User: How can a nanobody grip a site where exposed hydrophobic side chains sit among carboxylates? The target is a phage protein from Clostridium botulinum.

Target: MNMKKCTYVAILTQDLECGGYCITFPDFKGCITEGDDIADAYYMAHDALELHLTGMLEDGDEIPSPTDLKDIKLEKGQYTMIVQVEV

Starting nanobody: QVQLVESGGGSVQAGGSLRLSCAASGSISSNYQMGWYRQAPGKQRELVAAINSRGDPYYADFVKGRFTISRDNAKNTVYLQMNSLKPEDTAVYYCKAREEASIDGDPLPKYWGQGTQVTVSS

Folding the sequences together gives this model.
């Protein structure tokens, strides 16, 4: 049994041109996705993070420690979401 | 380019069942999420269920275990088994496919089907 619970902050940026949210992870620069609304954004963030972490583990990459929510500076139109995946 | 074709819609009495299918054609990557949305007259389009490339499903709260989403990756097809149908399930059901993540920050490709009508009579 190799499943681990990993928890990271996602940043949701409202995209004025597309009407949805762009989703990024401070701890994973190559992990980017989109959501059409808040509920969709949570599902997409969970999916993207799980996919990214699974790939890193398969490659033997070191998994970064989560950035604390208090250390994230949000710009106008941004929100945070706590995302937990099992890998 | 991906095309999505829905089938399986129709009319059924309350309590009945329908199975929707959505076949994807064209070039589709291994990391596509597929799902179903619905839109009733005068309402906003809402997510019903989605399933990612690894087979993990998500359901809207109103589904309450009545619907089951599944996929056959060999056929590039997603299914929605709809049981215990209610008149409030009456809507046009749309299939959607989209890439799960972007490497370079470009907008993710998204594709919609034409929709299939589901009508549930009391």
């Amino acid at each position: 049994m190799n499943m681990k619970k990993c928890t990271y902050v996602a940043i949701l940026t409202q995209d004025l041109e597309c009407g949805g949210y762009c989703i990024t992870f401070p701890d994973f620069k190559g992990c980017i996705t989109e959501g059409d609304d808040i509920a969709d954004a949570y599902y997409m963030a969970h999916d993207a993070l799980e996919l990214h972490l699974t790939g890193m583990l398969e490659d033997g990459d070191e998994i970064p420690s989560p950035t604390d929510l208090k250390d994230i500076k949000l710009e106008k139109g941004q929100y945070t979401m706590i995302v937990q995946v099992e890998v | 380019q991906v095309q999505l074709v829905e089938s399986g819609g129709g009319s059924v009495q309350a309590g009945g069942s329908l199975r929707l299918s959505c076949a994807a054609s064209g070039s589709i990557s291994s990391n596509y999420q597929m799902g179903w949305y619905r839109q009733a007259p005068g309402k906003q389009r809402e997510l019903v269920a989605a399933i990612n490339s690894r087979g993990d499903p998500y359901y809207a709260d109103f589904v309450k275990g009545r619907f089951t989403i599944s996929r056959d990756n060999a056929k590039n097809t997603v299914y929605l088994q709809m049981n215990s149908l209610k008149p409030e399930d009456t809507a046009v059901y749309y299939c959607k496919a989209r890439e799960e993540a972007s490497i370079d920050g470009d907008p993710l490709p998204k594709y919609w089907g034409q929709g299939t009508q589901v009508t549930v009579s009391s």

Advisor: It must cover the greasy patch while giving nearby acids polar partners, because burying an unpaired charge is costly. Structures and binding changes here are computed, based on how a model rates each variant's interface, rather than measured. Numbering runs sequentially along each chain, without an antibody scheme. Each variant is compared with the parent, the best design so far.

User: Take p.Ser102Trp/p.Leu108Gly/p.Lys110Arg, in the binder's CDR3. Ser102 hydrogen-bonds to target Ile32, backbone to backbone; Leu108 rests on target Thr33 and Glu34; Lys110 pairs with target Glu34 and Asp36.

Advisor: Predicted binding is reduced, and no reliable pose emerges. Tryptophan may crowd the target's strand, or glycine may loosen the loop.

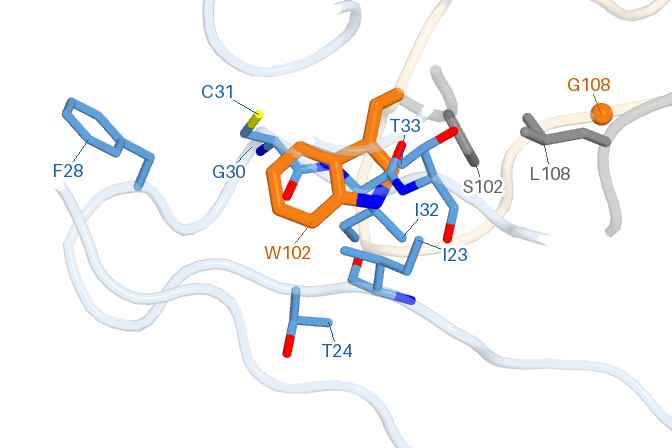
Binder p.Ser102Trp/p.Leu108Gly overlaid on the parent's pose near target Ile32 and Thr33, with old side chains gray, new ones orange and target residues blue. The close-ups each come from a single predicted structure, whose polar contacts are dashed; the text counts only contacts that most of the models share.

User: What about p.Lys96Phe/p.Glu100Lys/p.Ile103Ser? Lys96 salt-bridges target Asp36, Glu100 bonds to target Thr33 through its backbone and lies near Asp47, and Ile103 grazes target Gly30 and Ile32.

Advisor: The predicted effect is negative, with the placement uncertain. Phenylalanine cannot pair with Asp36, which may outweigh any relief of repulsion at position 100.

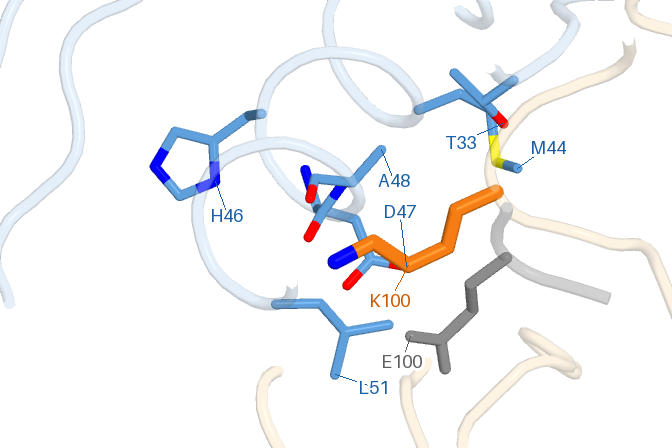
Binder p.Glu100Lys overlaid on the parent's pose near target Thr33 and Asp47.

User: And p.Gln33Ile/p.Tyr58Arg/p.Lys110Arg? Gln33 in CDR1 and Tyr58 in CDR2 lie against target Tyr43, while Lys110 bridges the target's Glu34 and Asp36.

Advisor: Predicted binding improves, making this the parent. Ile33 covers target Met44 as well as Tyr43, Arg58 stays against Tyr43, and Arg110 keeps both salt bridges. Added hydrophobic packing and positive charge plausibly suit this acidic helix, though the contributions cannot be separated.

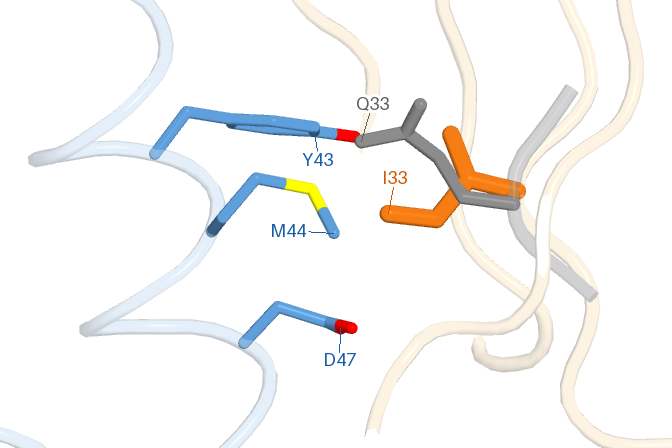
Binder p.Gln33Ile beside target Tyr43, Met44 and Asp47.

User: How does p.Lys96Gly/p.Gly105Val fare? Lys96 pairs with target Asp36, and Gly105 only brushes target Ile32.

Advisor: It is far less likely to bind, by the model, which cannot place it reliably. Losing the Asp36 partner is again a suspect, although valine could also strain a loop shaped around glycine.

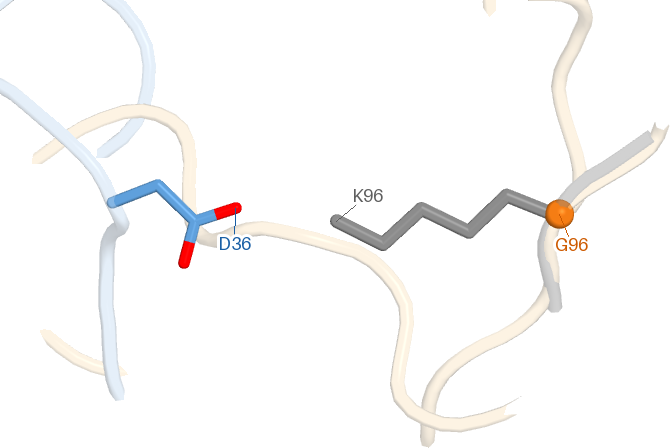
Binder p.Lys96Gly overlaid on the parent's pose near target Asp36.

User: Consider p.Arg98Ser/p.Glu99Asp/p.Arg110Met. Arg98 bridges target Asp36 and Asp40 and leans on Met44, which Glu99 skims. Arg110 bridges target Glu34 and Asp36.

Advisor: The predicted effect is strongly negative, with no dependable pose. Removing both cations probably leaves the target's acid cluster short of partners.

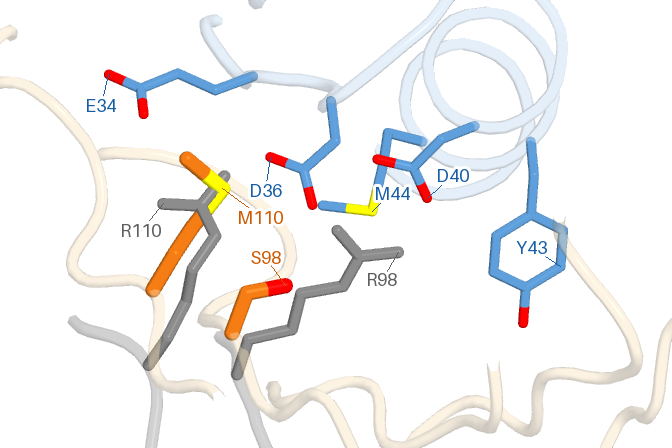
Binder p.Arg98Ser/p.Arg110Met near target Glu34, Asp36 and Asp40.

User: What of p.Ile51Val/p.Asn52Thr/p.Ala101Asn? Ile51 grazes target Tyr43, Asn52 hydrogen-bonds to target Tyr43 and Asp47, and Ala101 lightly touches target Ile32, Thr33 and Ala48.

Advisor: Predicted binding is sharply reduced, and the geometry is unresolved. Threonine may fall short of Asp47, or the polar Asn101 may sit poorly in largely nonpolar surroundings.

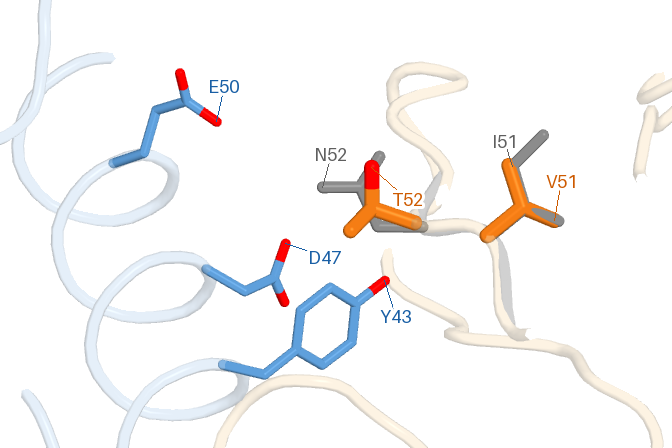
Binder p.Ile51Val/p.Asn52Thr overlaid on the parent's pose near target Tyr43 and Asp47.

User: Then p.Arg58Tyr/p.Glu100Gln? Arg58 lies on target Tyr43. Glu100 makes its backbone bond to target Thr33, with its charge close to Asp47.

Advisor: By the model, it is much less likely to bind, and no pose is trustworthy. Neutralizing Glu100 should ease repulsion, so simple charge reasoning falls short, though losing Arg58 may contribute.

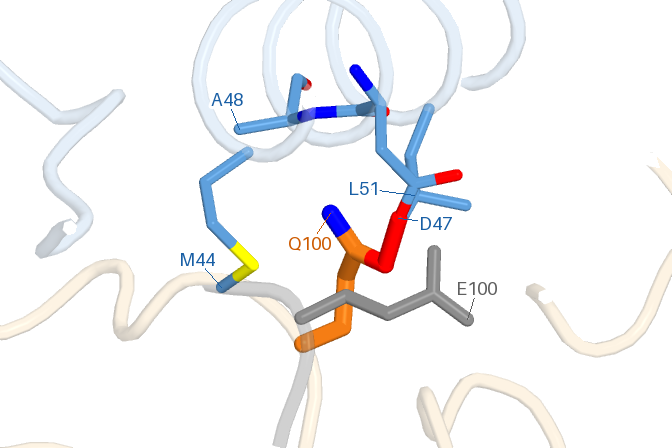
Binder p.Glu100Gln near target Asp47 and Leu51.

User: How about p.Ile51Val/p.Ala101Ile? Ile51 is marginal at target Tyr43, as is Ala101 at target Ile32, Thr33 and Ala48.

Advisor: The predicted effect is positive, and both replacements carry forward. Ile101 nestles against target Ala48 and Leu51, while Val51 stays peripheral and binder Arg54 stops packing on target Glu50. Filling hydrophobic space is the likely gain, although the two replacements are not separated.

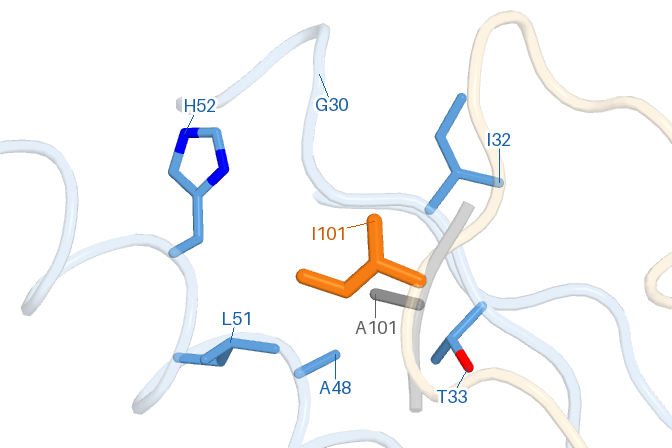
Binder p.Ala101Ile among target Ile32, Ala48 and Leu51.

User: What does p.Pro109Lys do? Pro109, in CDR3, has no lasting contact with the target.

Advisor: Predicted binding is greatly improved, so this becomes the parent. Lys109 has no lasting contact either, so contacts do not explain it. A freer loop backbone or long-range attraction to the acidic target could be responsible.

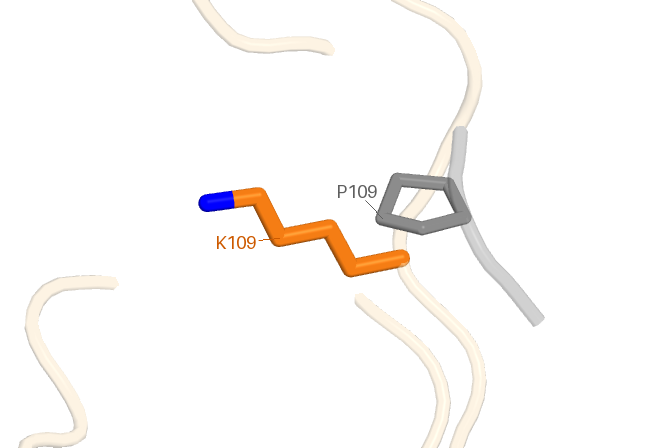
Binder p.Pro109Lys, with no target residue close enough to draw.

User: Take p.Asn52Tyr/p.Arg98Lys/p.Glu100Asp. Asn52 bonds to target Asp47; Arg98 meets target Asp36, Asp40 and Met44; Glu100 bonds to target Thr33 and now lies against both Asp47 and Leu51.

Advisor: This variant is less likely to bind, by the model. Tyr52 bonds to target Asp40 and covers Tyr43, Met44 and Asp47. Lys98 preserves the arginine's contacts, while Asp100 keeps only its backbone bond. Binder Ile33 leaves Tyr43, and binder Arg54 loses its bonds to Asp47, suggesting that the bulky ring displaces useful neighbors.

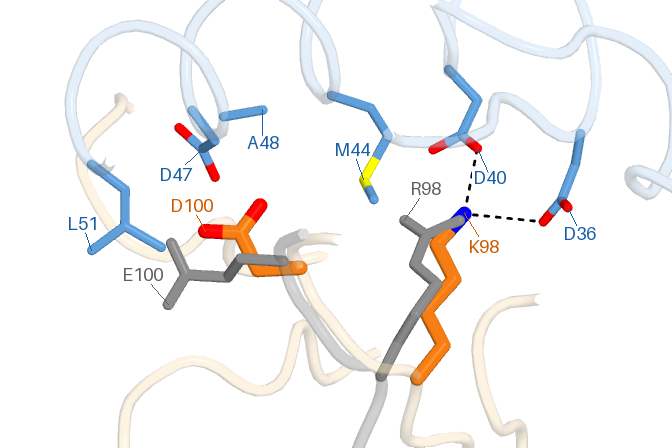
Binder p.Arg98Lys/p.Glu100Asp near target Asp36, Asp40 and Asp47.

User: And p.Ala50Phe/p.Asn52His/p.Ser53Met, in CDR2? Ala50 brushes target Tyr43, Asn52 bonds to target Asp47, and Ser53 makes no stable contact.

Advisor: The predicted effect is heavily negative, leaving no credible pose. Three larger side chains may overcrowd the loop where it meets the helix.

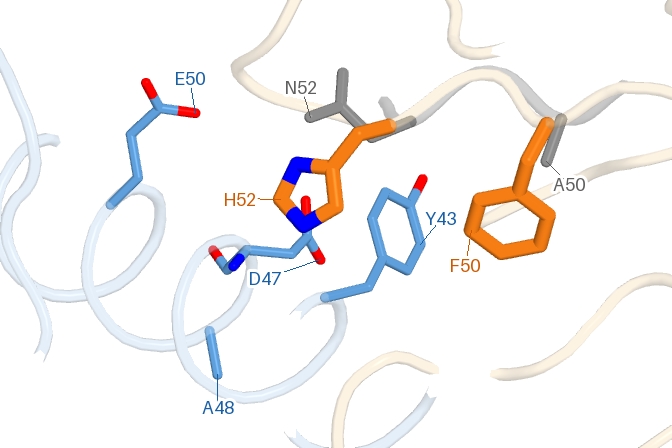
Binder p.Ala50Phe/p.Asn52His overlaid on the parent's pose near target Tyr43 and Asp47.

User: What about p.Ile101Val alone? Ile101 sits against target Ala48 and Leu51.

Advisor: Predicted binding is essentially unchanged, and the parent stays. Valine reaches both residues, so a smaller branched hydrophobe apparently suffices.

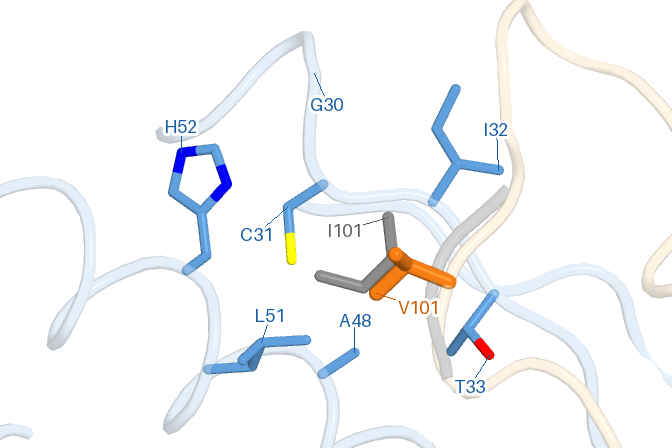
Binder p.Ile101Val beside target Ala48 and Leu51.

User: Consider p.Asn31Ile/p.Ile33Pro/p.Glu100Arg. Asn31 touches target Leu51, Ile33 covers target Tyr43 and Met44, and Glu100 meets target Thr33, Asp47 and Leu51.

Advisor: Predicted binding is severely reduced, and the model settles on no clear arrangement. Proline may distort the end of CDR1 and sacrifice packing, though no replacement is isolated.

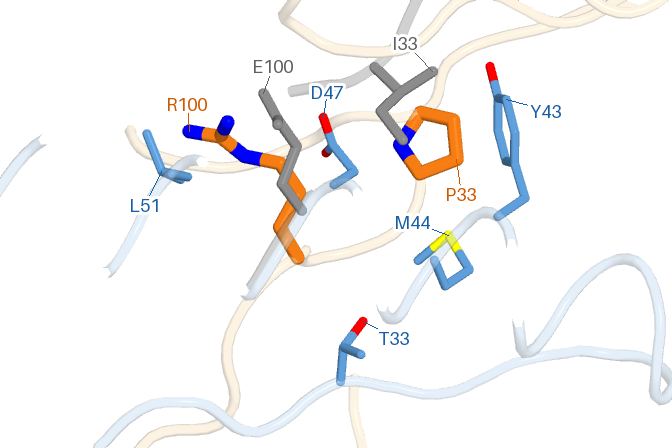
Binder p.Ile33Pro/p.Glu100Arg near target Tyr43, Met44 and Asp47.

User: How does p.Arg54His/p.Leu108Lys compare? Arg54 bridges target Asp47 and Glu50 and rests on Leu51. Leu108 lies against target Glu34, bonding to it through the backbone.

Advisor: The model makes it far less likely to bind and offers no firm pose. Histidine, shorter and mostly neutral, probably cannot span both acids, and lysine may also disturb the strand contact.

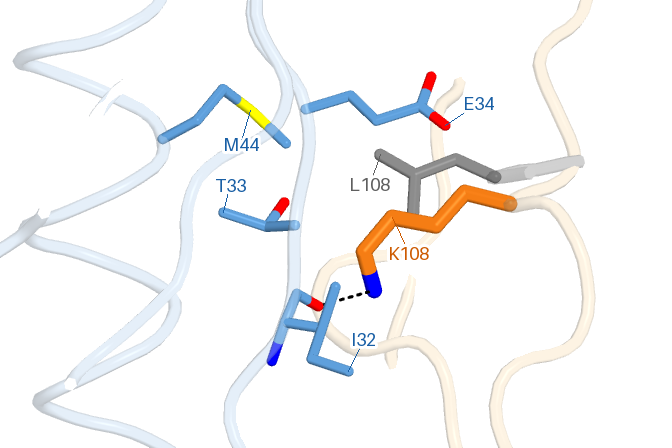
Binder p.Leu108Lys near target Thr33 and Glu34.

User: And p.Glu100Arg/p.Ile101Val? Glu100 bonds to target Thr33 and lies by Asp47 and Leu51; Ile101 contacts target Ala48 and Leu51.

Advisor: The predicted effect is about neutral, so the parent is retained. Arg100 gains a salt bridge to target Asp47, and Val101 keeps its packing. However, binder Asn31 and Arg54 leave target Leu51, and Arg54 loses its bond to Asp47's backbone, perhaps offsetting the gain. Since arginine is tolerated here, the earlier loss with Arg100 more likely reflects the accompanying CDR1 replacements.

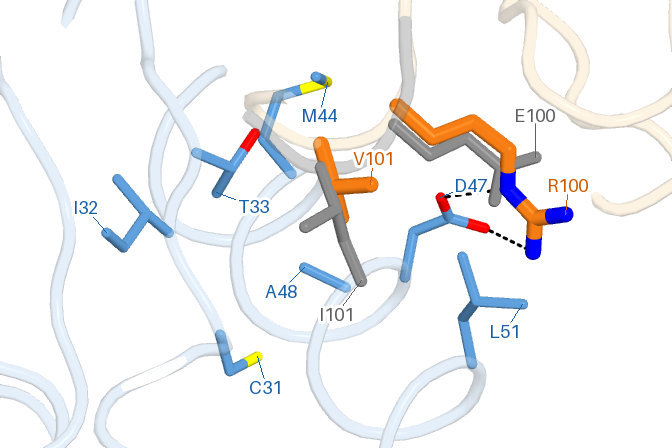
Binder p.Glu100Arg/p.Ile101Val near target Asp47, Ala48 and Leu51.

User: What about p.Arg58Tyr by itself? In this parent, Arg58 lies on target Tyr43 and salt-bridges Asp40.

Advisor: Predicted binding is reduced. Tyr58 only skims Tyr43 and cannot form the salt bridge, suggesting that arginine suits this spot by combining reach with charge.

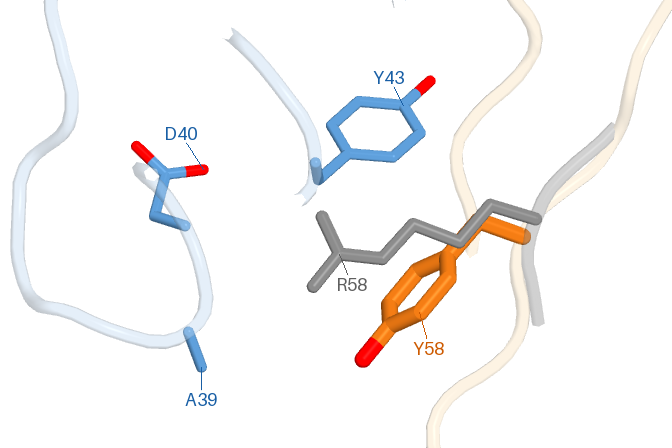
Binder p.Arg58Tyr near target Asp40 and Tyr43.

User: Which design is best overall?

Advisor: The one carrying p.Gln33Ile/p.Ile51Val/p.Tyr58Arg/p.Ala101Ile/p.Pro109Lys/p.Lys110Arg. Its predicted binding is far better than the starting design's, with a confidently modelled interface.

Final nanobody: QVQLVESGGGSVQAGGSLRLSCAASGSISSNYIMGWYRQAPGKQRELVAAVNSRGDPRYADFVKGRFTISRDNAKNTVYLQMNSLKPEDTAVYYCKAREEISIDGDPLKRYWGQGTQVTVSS

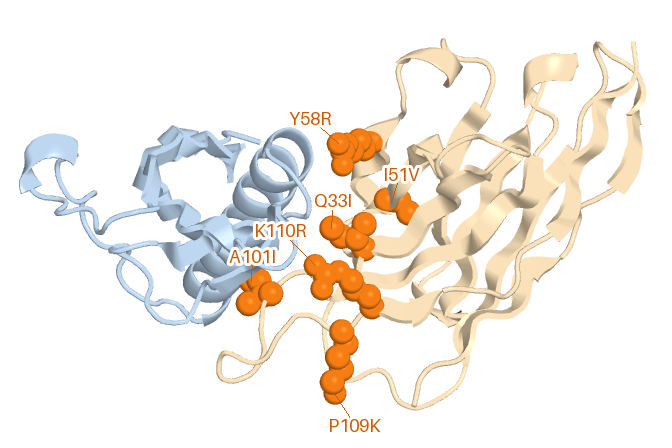
The final complex, with target pale blue, binder pale orange and side chains that differ from the start as orange spheres.

User: So what does this target want from a binder?

Advisor: The predictions favor cations facing its acids: binder Lys96, Arg98 and Arg110 around target Glu34, Asp36 and Asp40, binder Arg58 at Asp40, and binder Arg54 across Asp47 and Glu50. Between them, they favor branched hydrophobes: binder Ile33 on target Tyr43 and Met44, and isoleucine or valine at 101 on target Ala48 and Leu51. The favored design also keeps a compact Asn52 bonded to target Asp47, and backbone bonds from binder positions 100, 102 and 108 to the target's strand. Lysine beats proline at 109 without steady contact.

The predictions argue against stripping those cations, crowding CDR2 or putting proline at 33, although these warnings rest mostly on combined replacements. Nor does every added charge help: a new salt bridge from position 100 brings no net predicted gain.